User: The target is adenylyl-sulfate kinase. What site does this 66-residue minibinder face?

Target sequence: MADGTAKGFVLWFTGLSGSGKSTLAEKVAGELRSAGRKVEILDGDEVRTHLCKGLGFSKEGRDTNIRRIGYVAHLLARNGVVAITAAISPYRTIRDENRRLCGDFLEVFVDCPLEECMKRDVKGLYKKALAGEIPQFTGVSDPYEPPEKAEVVVRTAEESIEESARKILAAIRAHGYLA

Starting binder: MSEDERWYERLDELVELLIRLGFEPYSLARIAKLVLSSEEAFDEILEKLREGEPKEVVEEVVRKYQ

Predicted complex (target, then binder):
Amino acid sequence: MADGTAKGFVLWFTGLSGSGKSTLAEKVAGELRSAGRKVEILDGDEVRTHLCKGLGFSKEGRDTNIRRIGYVAHLLARNGVVAITAAISPYRTIRDENRRLCGDFLEVFVDCPLEECMKRDVKGLYKKALAGEIPQFTGVSDPYEPPEKAEVVVRTAEESIEESARKILAAIRAHGYLA
Amino acid sequence: MSEDERWYERLDELVELLIRLGFEPYSLARIAKLVLSSEEAFDEILEKLREGEPKEVVEEVVRKYQ
């Protein structure tokens, strides 16, 4: 049962590994849940997904994964749920395809410079990618295409998690998805 | 029919059958999330739905994969 008049929507995070997407997604989800919204975060760790599920690292395999995430996000939103996606989702064309599909869609660009993400390298993924142990790793051996018209840009190298979350929540309110 | 088209058709069928069984929107959403991550869960849940199993049986299968 939906929460009164609240409409579901898709909150689509995009950004490099190590940019803070997952941490921000959890923070924002917590705030939305505290405000009475039903929220689901879709698994968007493409590196872990491809390694664990045997999906190819090709552009086609990545596009398939992101399209499926978008389709499920759309279904959740149509059922009154806030669908948060925290995938890298590196290709602009596929993100824009999902934007058109979903309709009620807010894109959050988690802008952290590659050098800063590499310095942080909390899980050692950049180290492994540079050693050739992870093929087609976004930002190392595969491109990342920043969005040109994201509704929100957060700069996690310069902002606290609280500052970035406030920007995202303000945009959610400004677009009418939260009171 | 491409593999992608088949996947979407299976998902649409799953969602429709869950609605017919009276799954609440949030429960339906969580199941959709689950099957996105697990082909094994997708196959078993859809099989039980296609067999006409009651909601309680489908719920038990969902819990198996959580």
């Amino acid at each position: 049962m939906a929460d009164g008049t609240a409409k579901g929507f898709v909150l689509w995070f995009t950004g490099l590994s190590g940019s803070g997407k997952s941490t921000l997604a959890e923070k924002v989800a917590g705030e939305l849940r505290s405000a009475g919204r039903k929220v689901e975060i879709l698994d968007g760790d493409e590196v872990r997904t491809h390694l664990c599920k045997g999906l190819g690292f090709s552009k086609e395999g990545r596009d398939t994964n992101i399209r499926r995430i978008g389709y499920v996000a759309h279904l959740l939103a149509r059922n009154g749920v806030v669908a948060i996606t925290a995938a890298i989702s590196p290709y602009r064309t596929i993100r824009d395809e999902n934007r058109r599909l979903c309709g009620d869609f807010l894109e959050v660009f988690v802008d952290c410079p590659l050098e800063e993400c590499m310095k942080r390298d909390v899980k050692g993924l950049y180290k492994k990618a540079l050693a050739g142990e992870i093929p087609q790793f976004t930002g190392v051996s595969d491109p990342y295409e920043p969005p040109e018209k994201a509704e929100v840009v957060v700069r996690t190298a310069e902002e606290s998690i609280e500052e970035s979350a406030r920007k995202i929540l303000a945009a959610i309110r400004a677009h009418g998805y939260l009171a | 029919m491409s593999e992608d088209e088949r996947w979407y058709e299976r998902l649409d069928e799953l969602v429709e059958l869950l609605i017919r069984l009276g799954f609440e929107p949030y429960s339906l959403a969580r199941i959709a999330k689950l099957v996105l991550s697990s082909e094994e869960a997708f196959d078993e849940i859809l099989e039980k739905l296609r067999e006409g199993e009651p909601k309680e049986v489908v719920e038990e299968v969902v819990r198996k994969y959580q």

Model: The site combines a target helix bearing Arg68, Tyr71, Val72, Leu75 and Leu76 with a strand bearing Glu40, Ile41 and Leu42. All structures and effects here come from computation, not experiment.

User: Each round edits the parent sequence, meaning the best binder so far. Does p.Leu11Tyr + p.Glu24Arg + p.Leu28Trp + p.Arg30His retain less affinity than the start?

Model: Yes, it is predicted to retain far less. In the parent sequence, Leu11 rests against target Tyr71 and Leu75, and Arg30 forms a salt bridge with target Glu40. The variant has no reliable placement, so contacts cannot explain the loss.

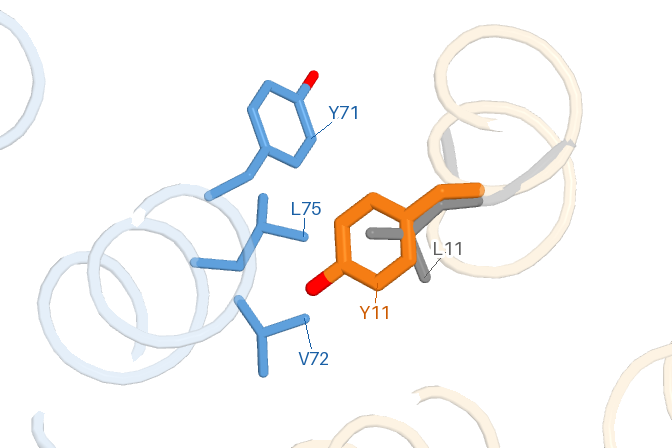
Replacement p.Leu11Tyr is overlaid on the parent pose, old side chain gray and new orange, with target Tyr71, Val72 and Leu75 blue. Here and below, any dashes link polar atoms that lie close in one sampled model; only those that persist from model to model count as bonds in the text.

User: If the parent sequence acquires p.Ala32Phe + p.Leu36Val, which way does binding move?

Model: Sharply downward, the predictions say. Binder Leu36 normally nestles among target Leu42, Arg68, Ile69 and Val72, while binder Ala32 grazes the target helix. Lost packing or crowding may contribute, but the new pose is uncertain.

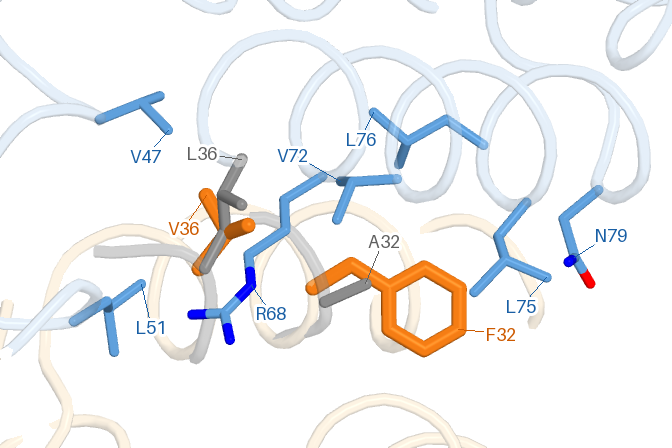
Replacements p.Ala32Phe + p.Leu36Val appear with target Arg68, Val72 and Leu76.

User: Is p.Arg30Tyr + p.Leu36Gly predicted to be an improvement?

Model: No, a large step backward. Glycine has no side chain to fill leucine's hydrophobic patch, and both binder positions 30 and 33 lose their salt bridges to target Glu40. Either replacement could be responsible.

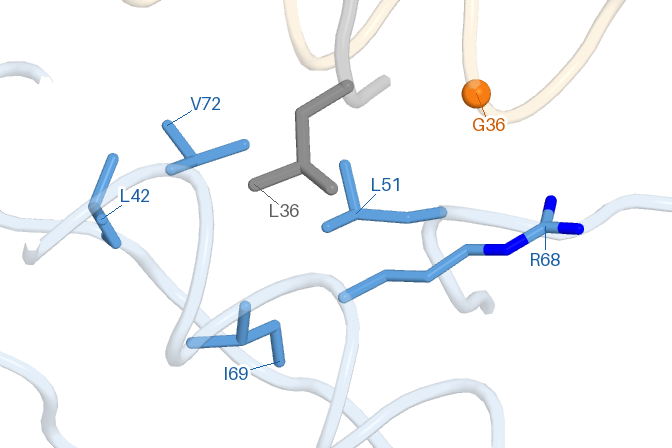
Replacement p.Leu36Gly appears with target Leu42, Arg68, Ile69 and Val72.

User: Is p.Tyr8Phe + p.Leu11Val + p.Tyr26Arg + p.Ala29Met harmful or helpful?

Model: Harmful, as modelled. Binder Phe8 and Val11 still meet target Tyr71, and binder Met29 adds contact with target Glu40. However, binder Arg26 loses tyrosine's contacts with target Lys38 and Glu40, perhaps repelled by the lysine.

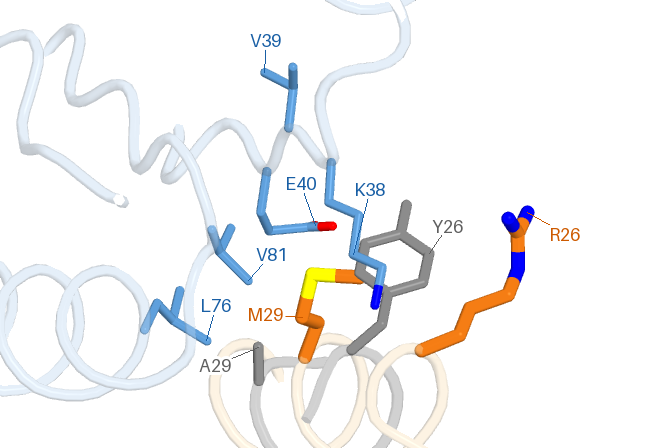
Replacements p.Tyr26Arg + p.Ala29Met appear with target Lys38, Glu40 and Leu76.

User: Estimate whether p.Glu24Leu + p.Leu28Lys + p.Lys33Glu + p.Leu36Val improves, impairs or maintains binding.

Model: It is expected to impair binding severely. No dependable pose emerges, but Lys33, on the binder's second helix, normally pairs with target Glu40, so reversing its charge plausibly contributes.

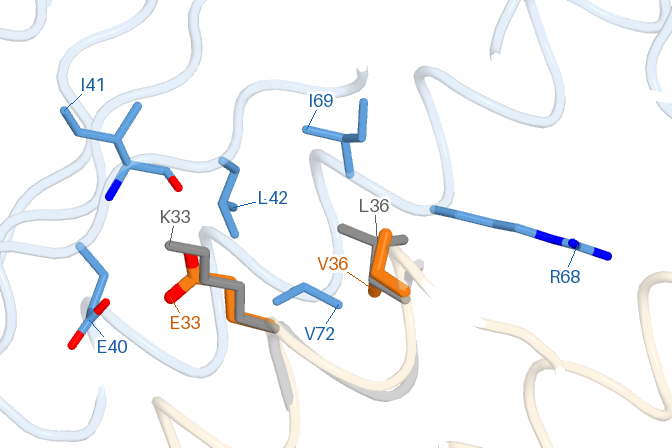
Replacements p.Lys33Glu + p.Leu36Val appear with target Glu40, Leu42 and Val72.

User: Is binding preserved, improved or reduced following p.Asp4Ser + p.Tyr8Trp?

Model: Predicted binding is greatly reduced. On the binder's first helix, Trp8 extends its packing beyond target Tyr71 to Arg67 and Arg68, but neutral serine cannot keep aspartate's salt bridge to target Arg68. The effects are not separable.

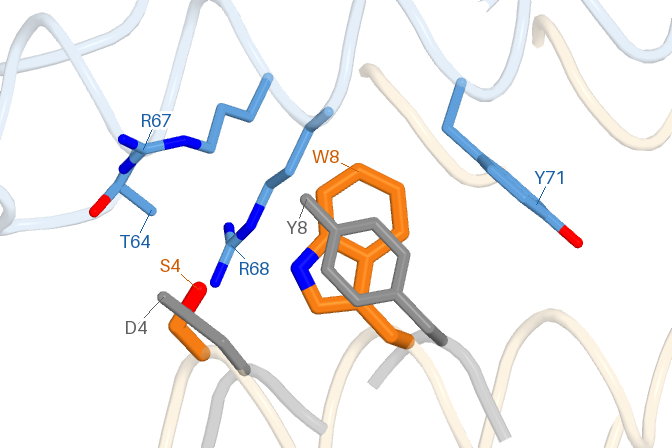
Replacements p.Asp4Ser + p.Tyr8Trp appear with target Arg67, Arg68 and Tyr71.

User: Does p.Leu11Gln + p.Arg30Val retain less affinity than the parent sequence?

Model: Yes, far less by prediction. Binder Gln11 still lies against target Tyr71 and Leu75, where a polar amide probably fits poorly. Binder Val30 also gives up arginine's pairing with target Glu40.

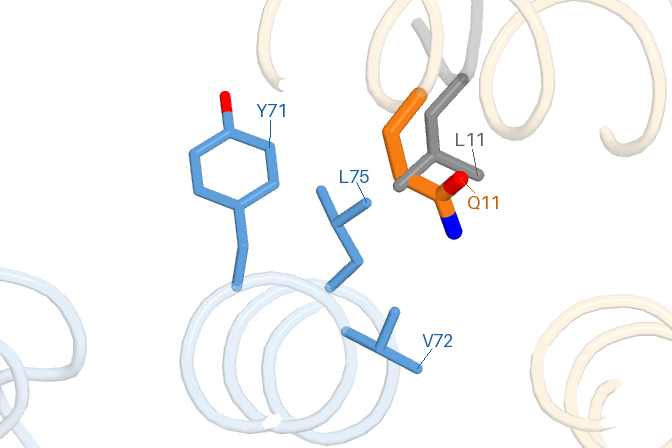
Replacement p.Leu11Gln appears with target Tyr71, Val72 and Leu75.

User: Is p.Leu28His + p.Lys33Arg + p.Ser37Asp + p.Glu39Asp predicted to improve on the parent sequence?

Model: No, it is a major setback. Binder Arg33 keeps lysine's partners, and binder His28 and Asp37 only brush the target. Binder Asp39 loses glutamate's salt bridge to target Arg68, possibly through shorter reach, though no single cause is isolated.

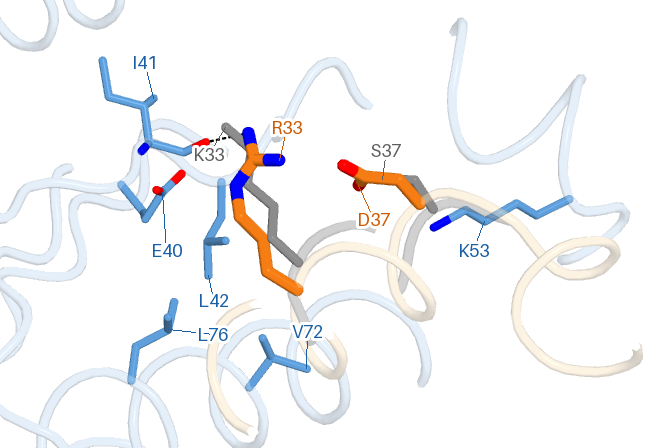
Replacements p.Lys33Arg + p.Ser37Asp appear with target Glu40, Ile41 and Lys53.

User: Is p.Trp7Gln + p.Arg30Tyr + p.Leu36Met + p.Glu39Asp harmful or helpful?

Model: Very harmful, according to the predictions. Binder Trp7, Leu36 and Glu39 all normally contact target Arg68, so its surroundings may be disrupted, but the variant cannot be placed reliably.

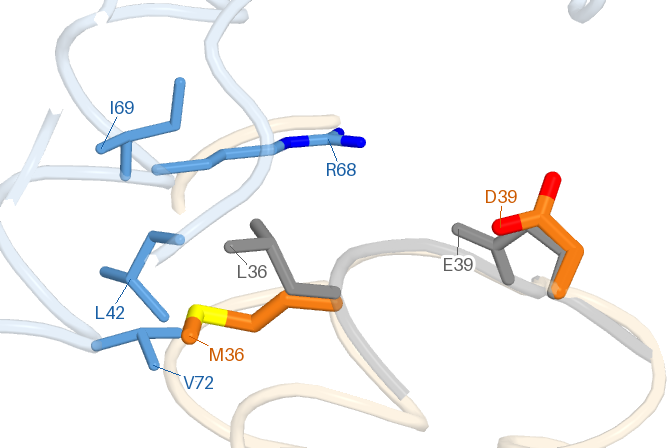
Replacements p.Leu36Met + p.Glu39Asp are overlaid on the parent pose with target Leu42, Arg68 and Val72.

User: Estimate how p.Asp12Val + p.Ala29Met affects binding.

Model: Strong impairment is expected. Binder Val12 loses aspartate's hydrogen bond and packing with target Tyr71, while binder Met29 trades target Val81 for Glu40. The missing bond or the added bulk could matter.

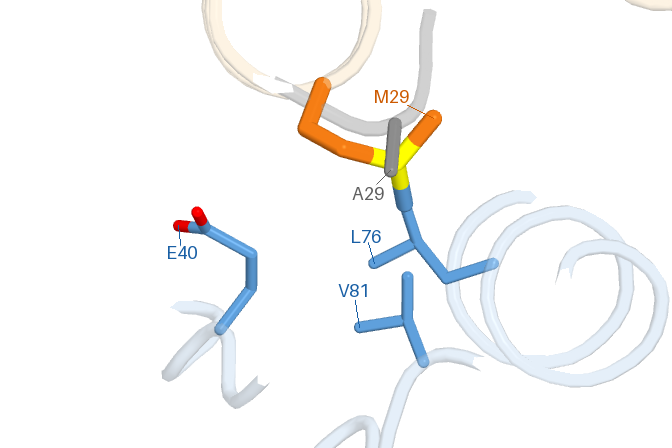
Replacement p.Ala29Met appears with target Glu40, Leu76 and Val81.

User: Is binding preserved, improved or reduced following p.Leu11Met?

Model: Predicted binding improves, and this becomes the parent sequence. Methionine keeps leucine's contacts with target Tyr71 and Leu75. Binder Trp7 now also meets that tyrosine, and the backbone of binder Leu36 hydrogen-bonds to target Lys53. A flexible, unbranched hydrophobic chain may let the helices settle better.

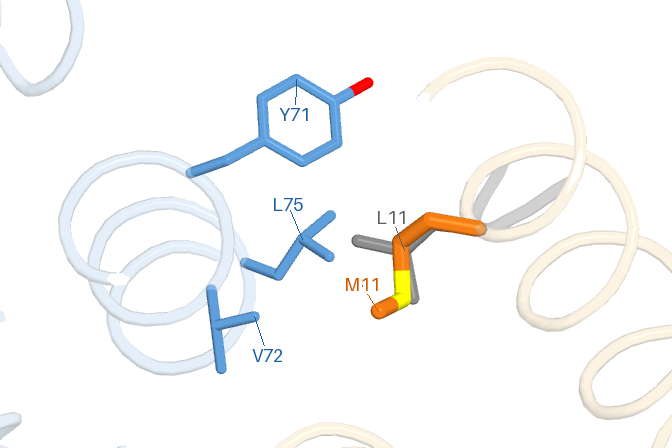
Replacement p.Leu11Met appears with target Tyr71, Val72 and Leu75.

User: Does p.Lys33Arg retain less affinity than this parent sequence?

Model: Yes, computed affinity is much lower. Arginine keeps the salt bridge to target Glu40, the hydrogen bond to target Ile41's backbone and contact with target Leu42, but stops packing against the glutamate. Binder Asp4 also loses its pairing with target Arg68. Shape apparently matters alongside charge.

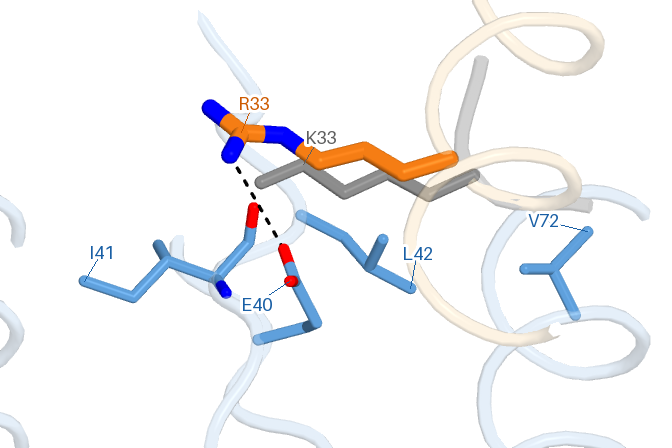
Replacement p.Lys33Arg appears with target Glu40, Ile41 and Leu42.

User: If the parent sequence acquires p.Asp12Gly, where does binding go?

Model: Steeply downward, as modelled. Glycine loses the hydrogen bond to target Tyr71, as valine does, suggesting that this bond matters. It may also loosen the binder's helix.

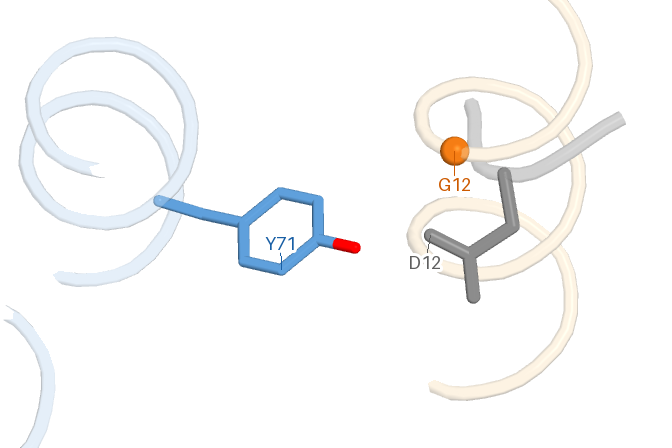
Replacement p.Asp12Gly appears with target Tyr71.

User: With p.Ala29Met + p.Arg30Gln + p.Leu36Phe + p.Glu39Arg, which direction would binding move?

Model: Far downward, by prediction. Binder Ala29 and Leu36 occupy hydrophobic spots at target Leu76 and Val72, respectively, which larger residues might overfill. Without a trustworthy pose, that remains conjecture.

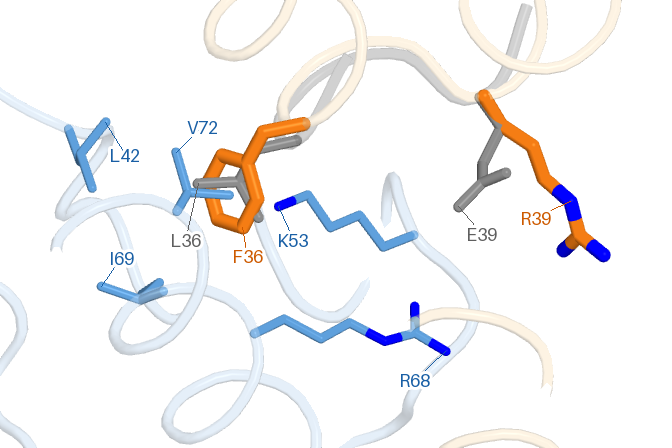
Replacements p.Leu36Phe + p.Glu39Arg appear with target Leu42, Arg68 and Val72.

User: Is p.Tyr8Gln predicted to be an improvement?

Model: No, a step backward. Glutamine still touches target Tyr71, though perhaps less snugly than tyrosine's ring, and binder Asp4 switches its salt bridge from target Arg68 to Arg67.

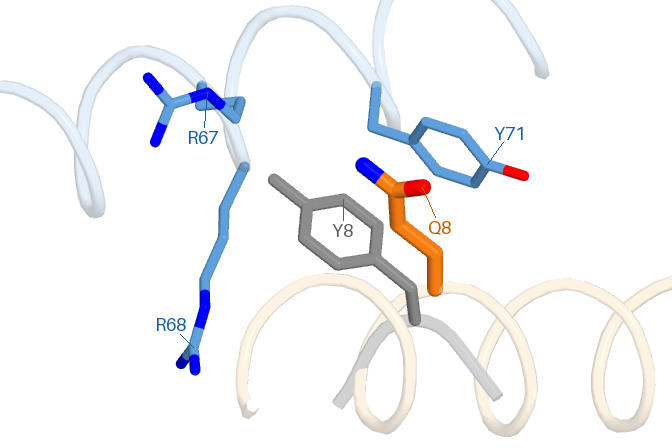
Replacement p.Tyr8Gln appears with target Arg67, Arg68 and Tyr71.

User: Is p.Asp4Glu + p.Ile19Val + p.Ser37Gly + p.Phe42Leu harmful or helpful?

Model: Helpful, the predictions indicate, and all four enter the parent sequence. Binder Glu4 keeps the salt bridge to target Arg68 and, being longer, also reaches target Thr64. The others make little or no target contact, though credit cannot be assigned individually. Meanwhile, binder Tyr26 loses its hold on target Lys38 and Glu40.

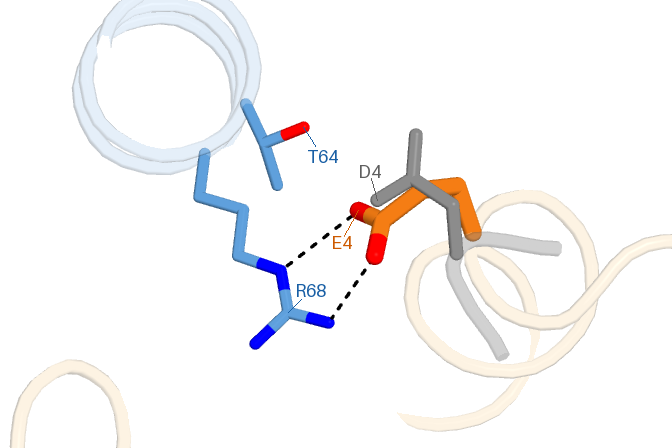
Replacement p.Asp4Glu appears with target Thr64 and Arg68.

User: Estimate whether p.Glu9Arg + p.Tyr26Leu improves, impairs or maintains binding.

Model: Improvement is expected, and both carry forward. Where tyrosine only skims target Glu40, binder Leu26 leans against target Lys38, joined by binder Pro25. Leucine may suit the lysine's hydrocarbon stem. Binder position 9 has no lasting target contact before or after, but could contribute indirectly.

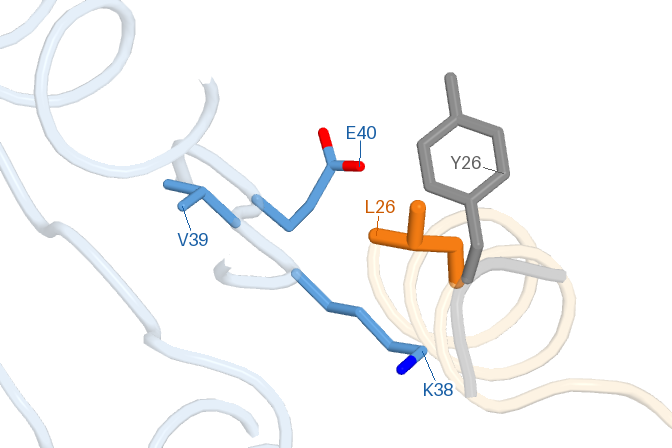
Replacement p.Tyr26Leu appears with target Lys38, Val39 and Glu40.

User: Which design is best overall?

Model: The one carrying p.Asp4Glu + p.Glu9Arg + p.Leu11Met + p.Ile19Val + p.Tyr26Leu + p.Ser37Gly + p.Phe42Leu. It is predicted to bind far better than the start, with a confidently modelled interface.

Final binder: MSEEERWYRRMDELVELLVRLGFEPLSLARIAKLVLGSEEALDEILEKLREGEPKEVVEEVVRKYQ

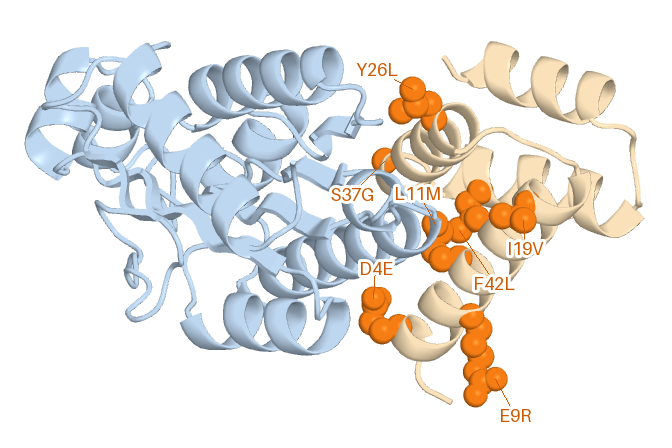
The whole final complex shows the target pale blue, the binder pale orange and side chains differing from the start as orange spheres.

User: What does this target want from a binder?

Model: On the binder's first helix, the predictions favor surrounding target Tyr71 with aromatic Trp7 and Tyr8, flexible hydrophobic Met11 and hydrogen-bonding Asp12. Glutamates at binder positions 4 and 39 pair with target Arg68.

On the second helix, they favor binder Pro25 and Leu26 against target Lys38, and small Ala29 against target Leu76 and Val81. Binder Lys33 engages the target strand from Glu40 to Leu42, and binder Leu36 fills the patch at target Arg68, Ile69 and Val72.

Single replacements argue against glutamine at binder position 8, glycine at 12 and even arginine at 33. Replacing binder Leu36 or Arg30, or enlarging Ala29, also looks unfavorable, although that evidence comes only from combined replacements.